# Fitting a minibinder to a DinB family protein

This site on a DinB family protein from Sphingobacteriaceae is mostly helical, with aliphatic and aromatic side chains interspersed among charges and amides. The chemical problem for a 90-residue minibinder is to cover the greasy surface without leaving polar groups buried and unpaired. Nothing here is measured; all structures and outcomes are predictions.

Target sequence: MKSNPAKWSKKELLGHLIDSAANNHHRFVRARYEDVPTIFYDQNKWNELSHYNEMDPKQLIQFWVNYNKHLAFLMSFLSEDDLKRECKTANEQVYSLEFFCTDYVTHLEHHLHQLVDYD

Starting binder: MSLRVFRIVAKLPLVVAMLAALYKLLFPAGDDEEEEEEALKQFRKLYKKEKKEYRKAVAEYRKLIGDDGDDDEDEEEERLRRRYDDDDIN

This is the structural model for those sequences.
Amino acid sequence: MKSNPAKWSKKELLGHLIDSAANNHHRFVRARYEDVPTIFYDQNKWNELSHYNEMDPKQLIQFWVNYNKHLAFLMSFLSEDDLKRECKTANEQVYSLEFFCTDYVTHLEHHLHQLVDYD
Amino acid sequence: MSLRVFRIVAKLPLVVAMLAALYKLLFPAGDDEEEEEEALKQFRKLYKKEKKEYRKAVAEYRKLIGDDGDDDEDEEEERLRRRYDDDDIN
Repeated sequence: MKSNPAKWSKKELLGHLIDSAANNHHRFVRARYEDVPTIFYDQNKWNELSHYNEMDPKQLIQFWVNYNKHLAFLMSFLSEDDLKRECKTANEQVYSLEFFCTDYVTHLEHHLHQLVDYD
Repeated sequence: MSLRVFRIVAKLPLVVAMLAALYKLLFPAGDDEEEEEEALKQFRKLYKKEKKEYRKAVAEYRKLIGDDGDDDEDEEEERLRRRYDDDDIN
């Protein structure tokens, strides 16, 4: 049974965004040299075993901010050929790196809207 | 770099700035409603500023790459938007 992300604490929700960053970090690097690597993770296990509720909130936010700066840096080096490279997900679905870049931000914004009402 | 990827790369600074401003909203020092309303006002003001800069960067990039045709990218992005209750792509 999958946990509903709406049941996570604020720290756990931010931690989920860190875990999403880590998973996509693998995609942005490994797809460039592996042939259609299978890259996915168990988001509920990662959230449970990461103990985000016990972290200092300033440290949590600063880490998330810096990790996104790093991912943006990595994305800026993806060539047109790199963007066509693919990864396989948990449900045997295959998507391009271009898709994963788009999905990463869409997923992030989805959860930010859960935290704050903004346009 | 495709326009779609550029939009993503250009949007990340907006998101980073928003998260840095979120700290006061997520972990307030007290339960003062006036303080929370002011923090929300400041957050929305910052979002508006950063969104404007994002839109400017995208428009400039479109001109740089010569993309002056019908642009369905914003509609496509909205169509790709999903509910993530139990269907996240991991």

Replacements are always in the binder. Each variant is built on, and compared with, the best design so far, called the incumbent.

## 1. V16→T and K24→L

Both sit in the binder's first helix. V16 touches target V65 and K69, while K24 has no steady partner.

Predicted affinity class for this pair: improved. It becomes the incumbent.

T16 meets target W64, V65 and N68, hydrogen-bonding to N68, and L24 reaches target I61. Threonine keeps valine's branched shape while adding a hydroxyl, and leucine adds nonpolar cover. Either could explain the gain.

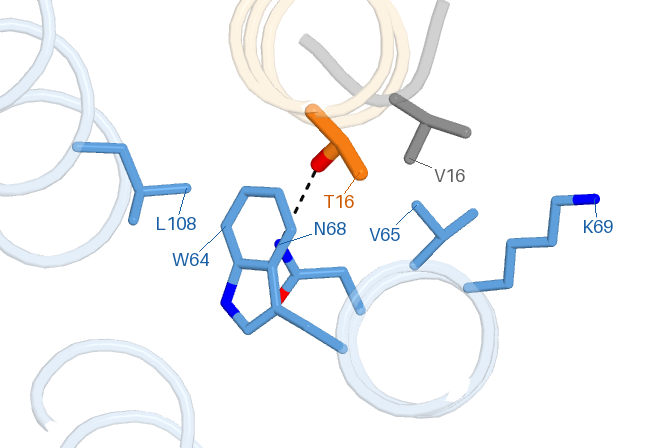
V16→T beside target W64, V65, N68 and K69, with the old side chain gray, the new one orange and target residues blue. Each close-up shows one of several predicted models, with close polar atoms joined by dashes; a bond that most other predictions lack is treated as absent in the text.

## 2. S2→R and Y84→H

Both are loop residues. S2 grazes target E80. Y84 hydrogen-bonds to target D103 and lies against T106, H107 and H110.

The modelled effect on binding, judged against the incumbent, is neutral, so neither replacement is kept.

R2 forms a salt bridge with target E80, while H84 retains only H107. Gain and loss may cancel, or both may matter little.

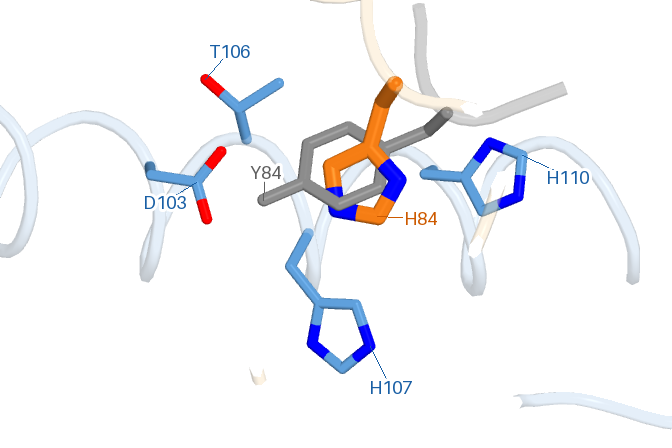
Y84→H with target D103, T106, H107 and H110.

## 3. Y23→V and R81→N

First-helix Y23 contacts target K10, L14, I61 and L115 and hydrogen-bonds to the K10 backbone. R81, in the third helix, has no steady contact.

For this variant, we'd expect weaker binding than the incumbent's.

No reliable pose emerges. Valine is probably too short to span the ring's partners, although R81→N may contribute.

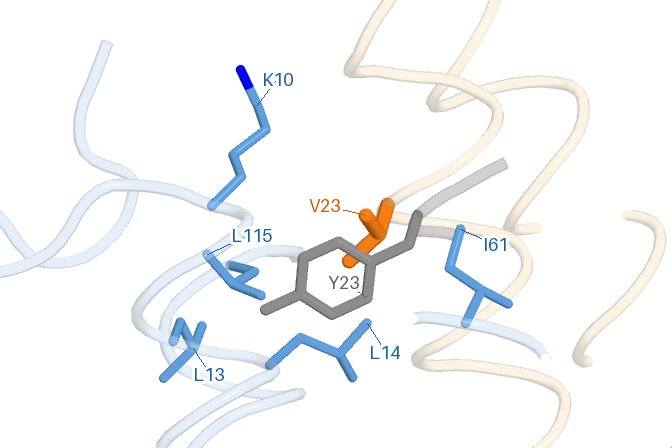
Y23→V with target K10, L14, I61 and L115.

## 4. T16→G and L40→M

T16 sits against target W64, V65 and N68. L40, in the second helix, touches target V116.

Predicted affinity class: compromised.

The model cannot place the binder with confidence. Glycine removes the side-chain hydrogen bond and tends to destabilize helices, making it a likelier cause than the conservative methionine.

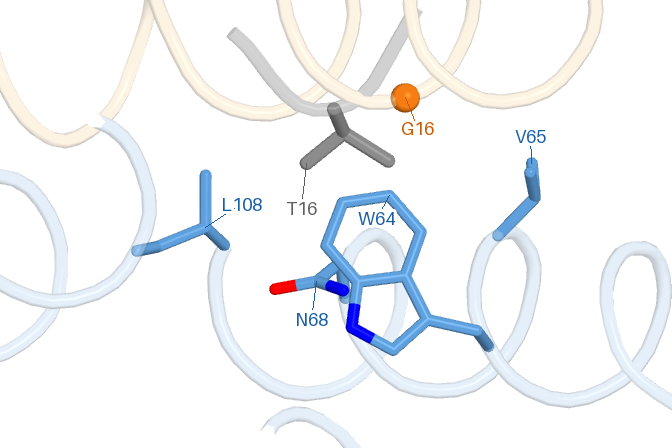
T16→G with target W64, V65 and N68.

## 5. T16→V and A57→S

This reversion removes the hydroxyl that bonds to target N68. Second-helix A57 makes no regular target contact.

The computed effect on binding is a reduction.

The pose becomes uncertain. Since valine and threonine are similar in size, the hydroxyl may matter, but serine could also weaken the second helix.

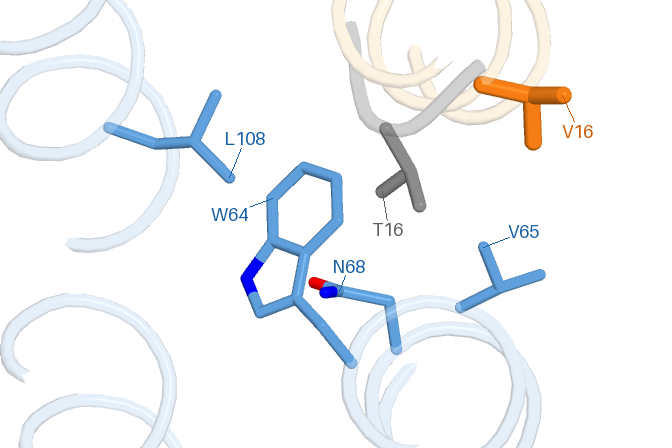
T16→V with target W64, V65 and N68.

## 6. L26→I and D85→S

L26, late in the first helix, rests on target K10. Loop residue D85 brushes target H110.

We'd expect binding on par with the incumbent's, and the incumbent stays.

I26 still meets target K10, and S85 has no lasting partner. Either leucine isomer seems able to cover the lysine's hydrocarbon stem.

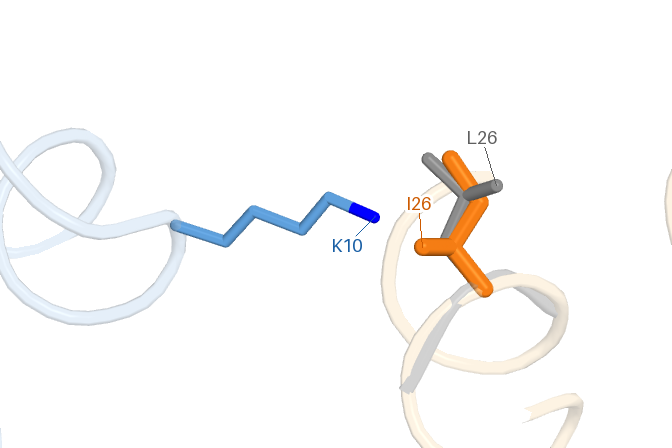
L26→I with target K10.

## 7. R4→K and L12→R

In the first helix, R4 forms a salt bridge with target E98, and L12 nestles among target A72, M75, Y104 and V105.

Predicted affinity class: severely compromised.

There is no dependable pose. Lysine preserves the charge at position 4, so suspicion falls on forcing a long, charged arginine into L12's nonpolar surroundings.

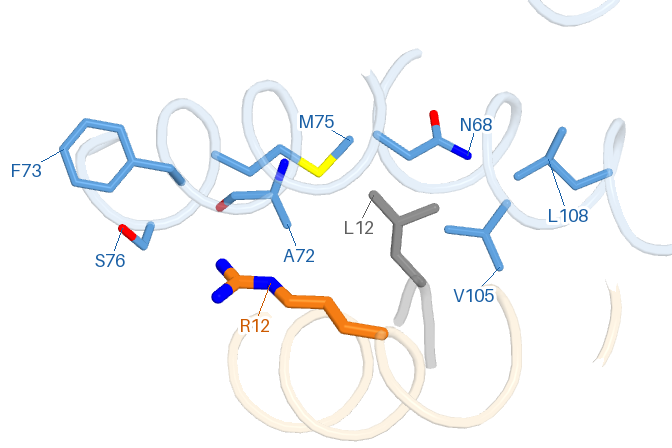
L12→R, laid onto the earlier design's pose, with target A72, M75, V105 and L108.

## 8. K11→H and Y84→F

First-helix K11 lies along target V105 and pairs with E109. Y84 donates its hydrogen bond to target D103.

The modelled effect, relative to the incumbent, is a reduction in binding.

The binder's placement is unresolved. Both polar interactions are at risk, but variant 2 gives up the tyrosine's bond without net cost, which tentatively points to the lost lysine.

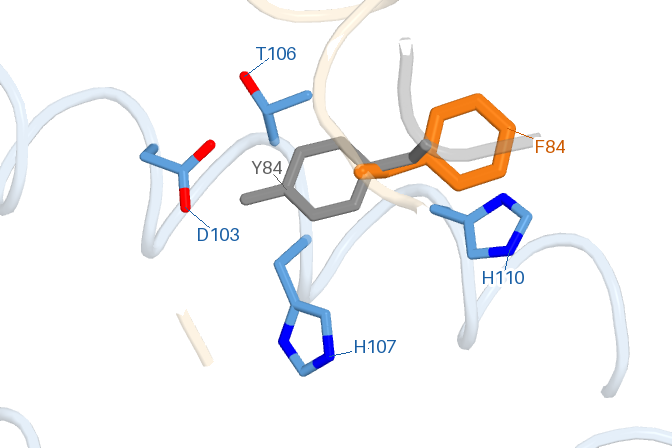
Y84→F with target D103, T106, H107 and H110.

## 9. T16→M and L19→V

T16 bonds to target N68. One helical turn along, L19 touches target W64, L108 and L112.

Here we'd expect weaker binding than the incumbent's.

The pose shifts. M16 touches target V65 and N68 without the hydrogen bond, and V19 reaches only W64 and V65. Binder L12 also loses target M75, Y104 and V105, suggesting that the altered sizes unseat the helix.

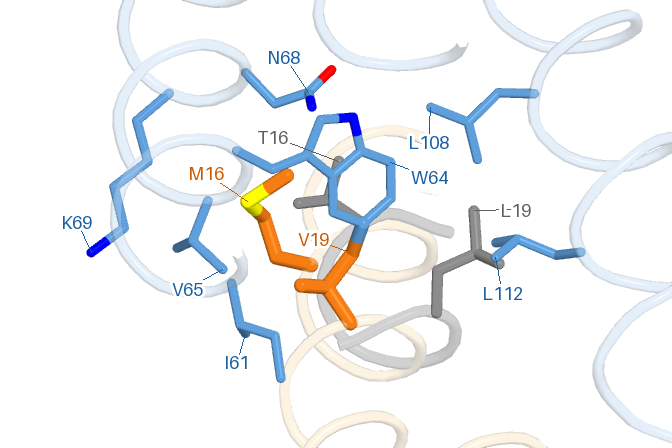
L19→V and T16→M with target W64, V65, N68, L108 and L112.

## 10. V5→N and V15→W

In the first helix, V5 contacts target L83, and V15 contacts target L108 and E109.

Predicted affinity class for the pair: compromised.

N5 trades its nonpolar contact for a hydrogen bond to target E80. W15 adds target L112 and Y118 and hydrogen-bonds to E109, while binder T16 loses some contact with target N68. The added contacts do not explain the decline; crowding or exposure of target L83 might.

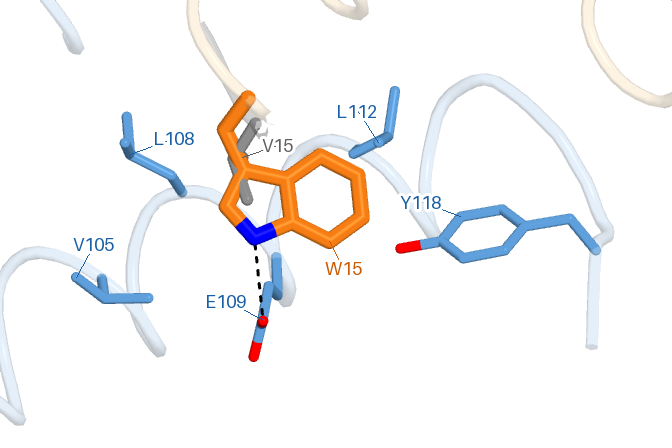
V15→W with target L108, E109, L112 and Y118.

## 11. L12→K and F43→L

L12 occupies the patch around target M75 and V105. Second-helix F43 covers target L112 and V116.

The computed effect on binding is a reduction.

No trustworthy pose results. A positive charge at position 12 is again suspect, though shrinking F43 could also cost nonpolar contact.

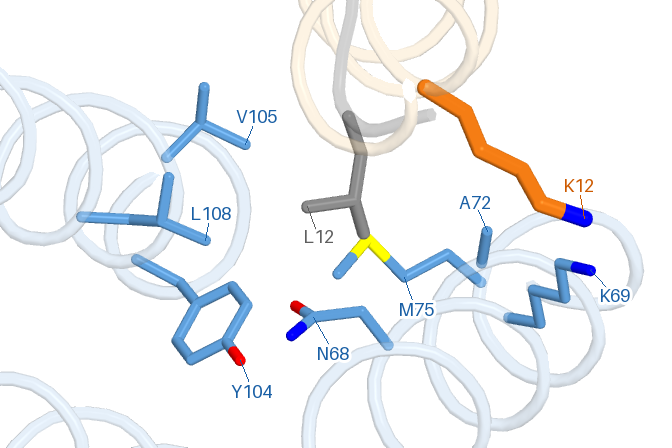
L12→K with target A72, M75, Y104 and V105.

## 12. L12→E

This lone replacement puts an acid where leucine meets target A72, M75, Y104 and V105.

We'd expect far weaker binding than the incumbent's.

The model finds no convincing arrangement, and here position 12 alone is responsible. Together with the arginine and lysine variants, this suggests that the patch disfavors charge of either sign.

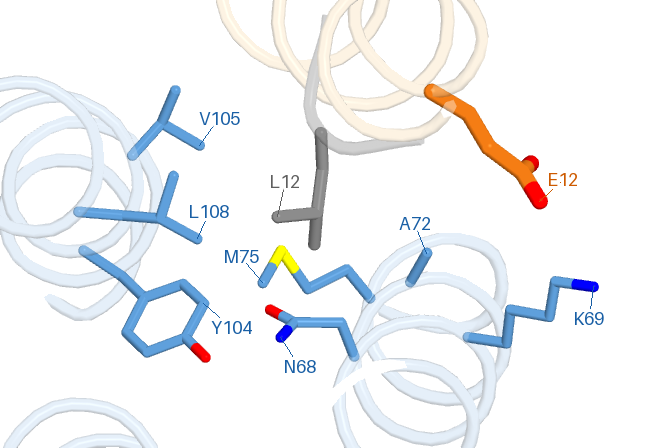
L12→E with target A72, M75, Y104 and V105.

## 13. L19→E and L22→E

L19 lies against target W64, L108 and L112, and its first-helix neighbor L22 against target L115 and V116.

Predicted affinity class: compromised.

The pose is again uncertain. Carboxylates would probably shed water here without finding compensating partners, though the cost cannot be divided between them.

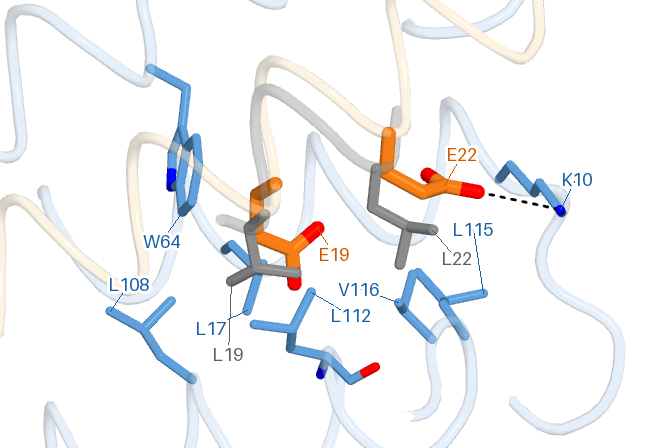
L19→E and L22→E with target W64, L108, L112, L115 and V116.

## 14. E77→I and D85→E

Third-helix E77 has no steady target partner, and D85 only skims target H110.

The modelled effect on binding is neutral, leaving the incumbent in place.

Neither new residue engages the target consistently, which probably explains the indifference.

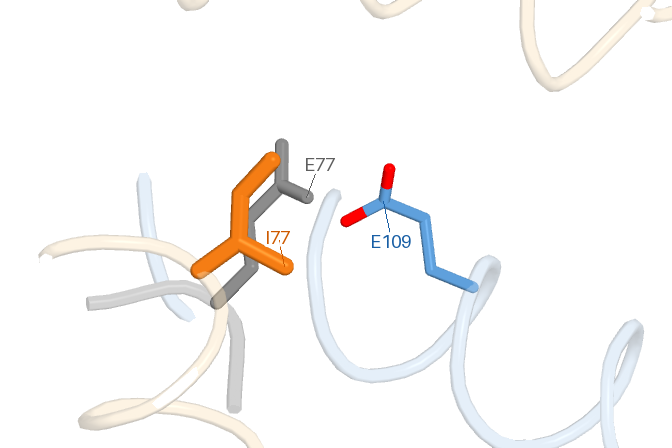
E77→I with target E109.

## 15. Y23→F

This replacement removes only the hydroxyl that bonds to the target K10 backbone. The tyrosine also touches target L14, I61 and L115.

We'd expect stronger binding than the incumbent's, and F23 is carried forward.

The ring keeps target L14, I61 and L115 and gains L13 and L17. This leucine-rich pocket apparently values a fully nonpolar ring above the hydrogen bond, while variant 3 hints that size matters too.

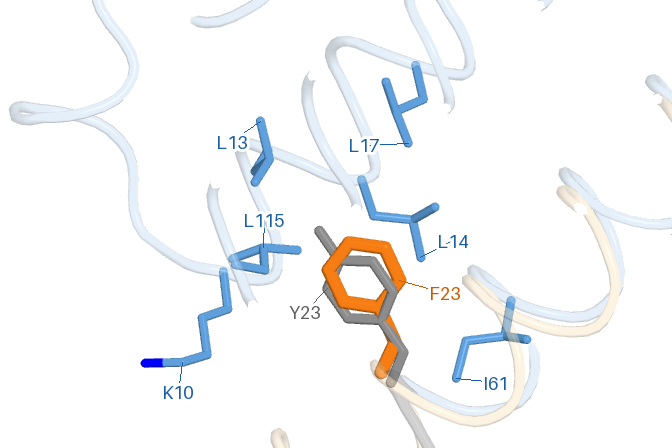
Y23→F with target K10, L13, L14, L17, I61 and L115.

## 16. F27→E and L40→K

F27, at the end of the first helix, touches target K10, K11, L14, P57 and I61. L40 touches target V116.

Predicted affinity class: improved. Both replacements enter the incumbent.

E27 retains only target P57, and K40 still meets V116. Elsewhere, binder V9 gains target M75, and binder F43 gains target Y118. The contacts give no clear explanation. Glutamate may suit the nearby target lysines, but no salt bridge appears.

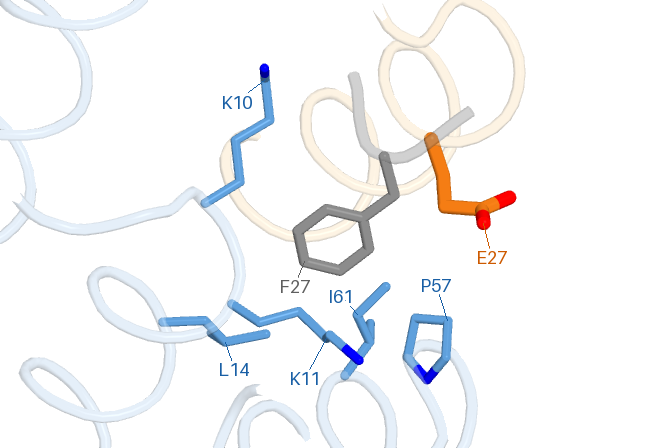
F27→E with target K10, K11, L14, P57 and I61.

## 17. M18→L

First-helix M18 makes only glancing contact with target L112.

The computed effect on binding is neutral, so methionine stays.

L18 settles against target L112, while binder Y84 loses its hydrogen bonding to target D103. A little extra contact here seems to bring no net benefit.

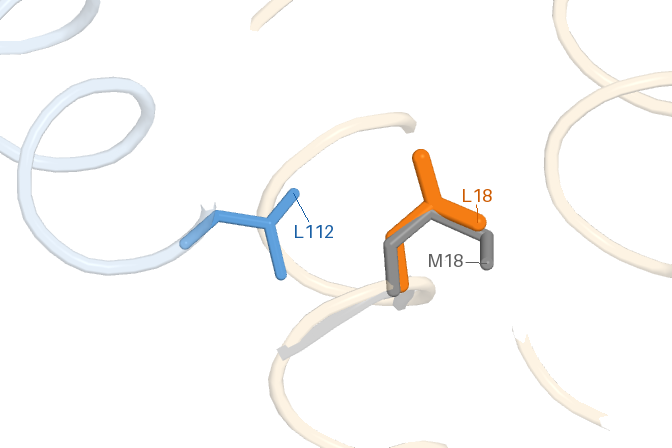
M18→L with target L112.

## 18. T16→R and E78→A

T16 touches target W64 and V65 and bonds to N68. Third-helix E78 has no steady contact.

We'd expect much weaker binding than the incumbent's.

R16 gives up those contacts and sits near the like-charged target K69, and binder L12 loses target L71 and V105. Repulsion and bulk are plausible causes, although E78→A is not tested separately.

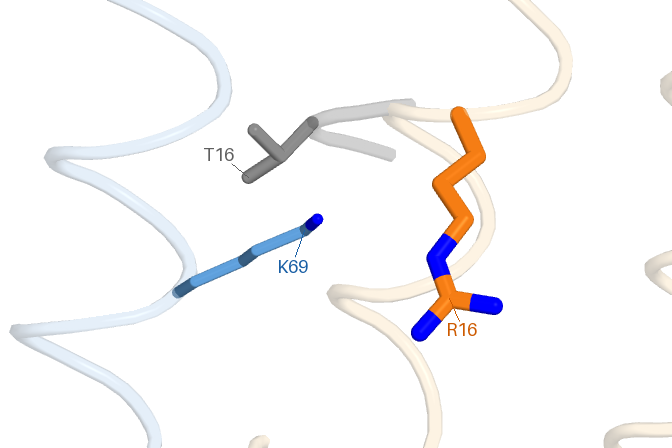
T16→R with target K69, the old binder laid onto the new pose.

## 19. P13→A and D87→N

Neither first-helix P13 nor loop residue D87 has a steady target contact.

Predicted affinity class: improved. The pair joins the incumbent.

A13 still has no regular partner, and N87 merely grazes target Q43, so contacts do not explain the gain. Alanine restores a backbone NH and may steady the helix, while asparagine removes a charge from an acidic tail. Either could help.

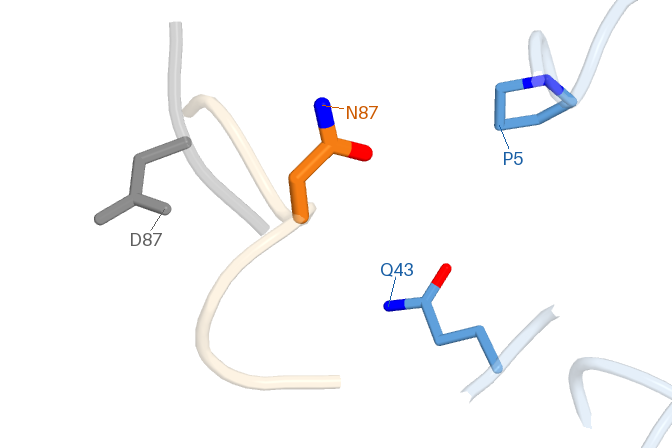
D87→N with target P5 and Q43, the old binder laid onto the new pose.

## The resulting design

Variant 19 is the best overall, carrying P13→A, V16→T, Y23→F, K24→L, F27→E, L40→K and D87→N. Its modelled interface is confident, and its predicted binding is far better than the starting binder's.

Final binder: MSLRVFRIVAKLALVTAMLAALFLLLEPAGDDEEEEEEAKKQFRKLYKKEKKEYRKAVAEYRKLIGDDGDDDEDEEEERLRRRYDDNDIN

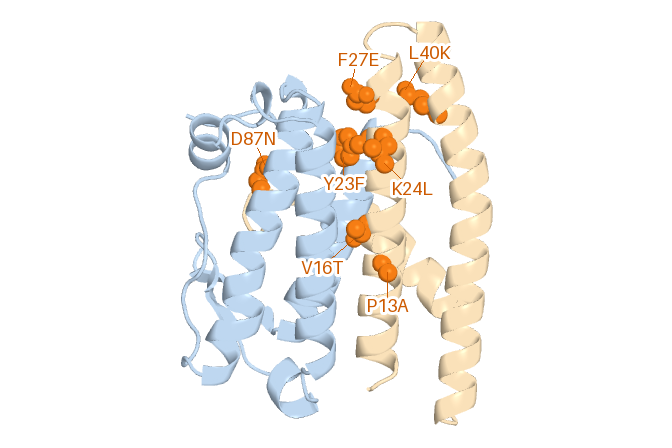
The whole final complex, target pale blue and binder pale orange, with side chains that differ from the start as orange spheres.

## What this target wants

The predictions favor a first helix with a largely nonpolar face: leucine at position 12 against target A72, M75, Y104 and V105, leucines at 19 and 22 along target W64, L108, L112, L115 and V116, and phenylalanine at 23 beside target L14 and I61. Position 16 appears to want a small hydrogen-bonding side chain, with threonine reaching target N68. Only the preferences for leucine over glutamate at 12 and phenylalanine over tyrosine at 23 rest on single replacements.

Around that face, the favored design pairs binder R4 and K11 with target E98 and E109, sets L24 on target I61, and extends the nonpolar cover with F43. Charge is tolerated at peripheral positions 27 and 40.

The predictions argue most firmly against charge at position 12. More tentatively, they disfavor acids at 19 and 22, shorter side chains at 19 and 23, glycine or long side chains at 16, tryptophan at 15, and proline within the binding helix.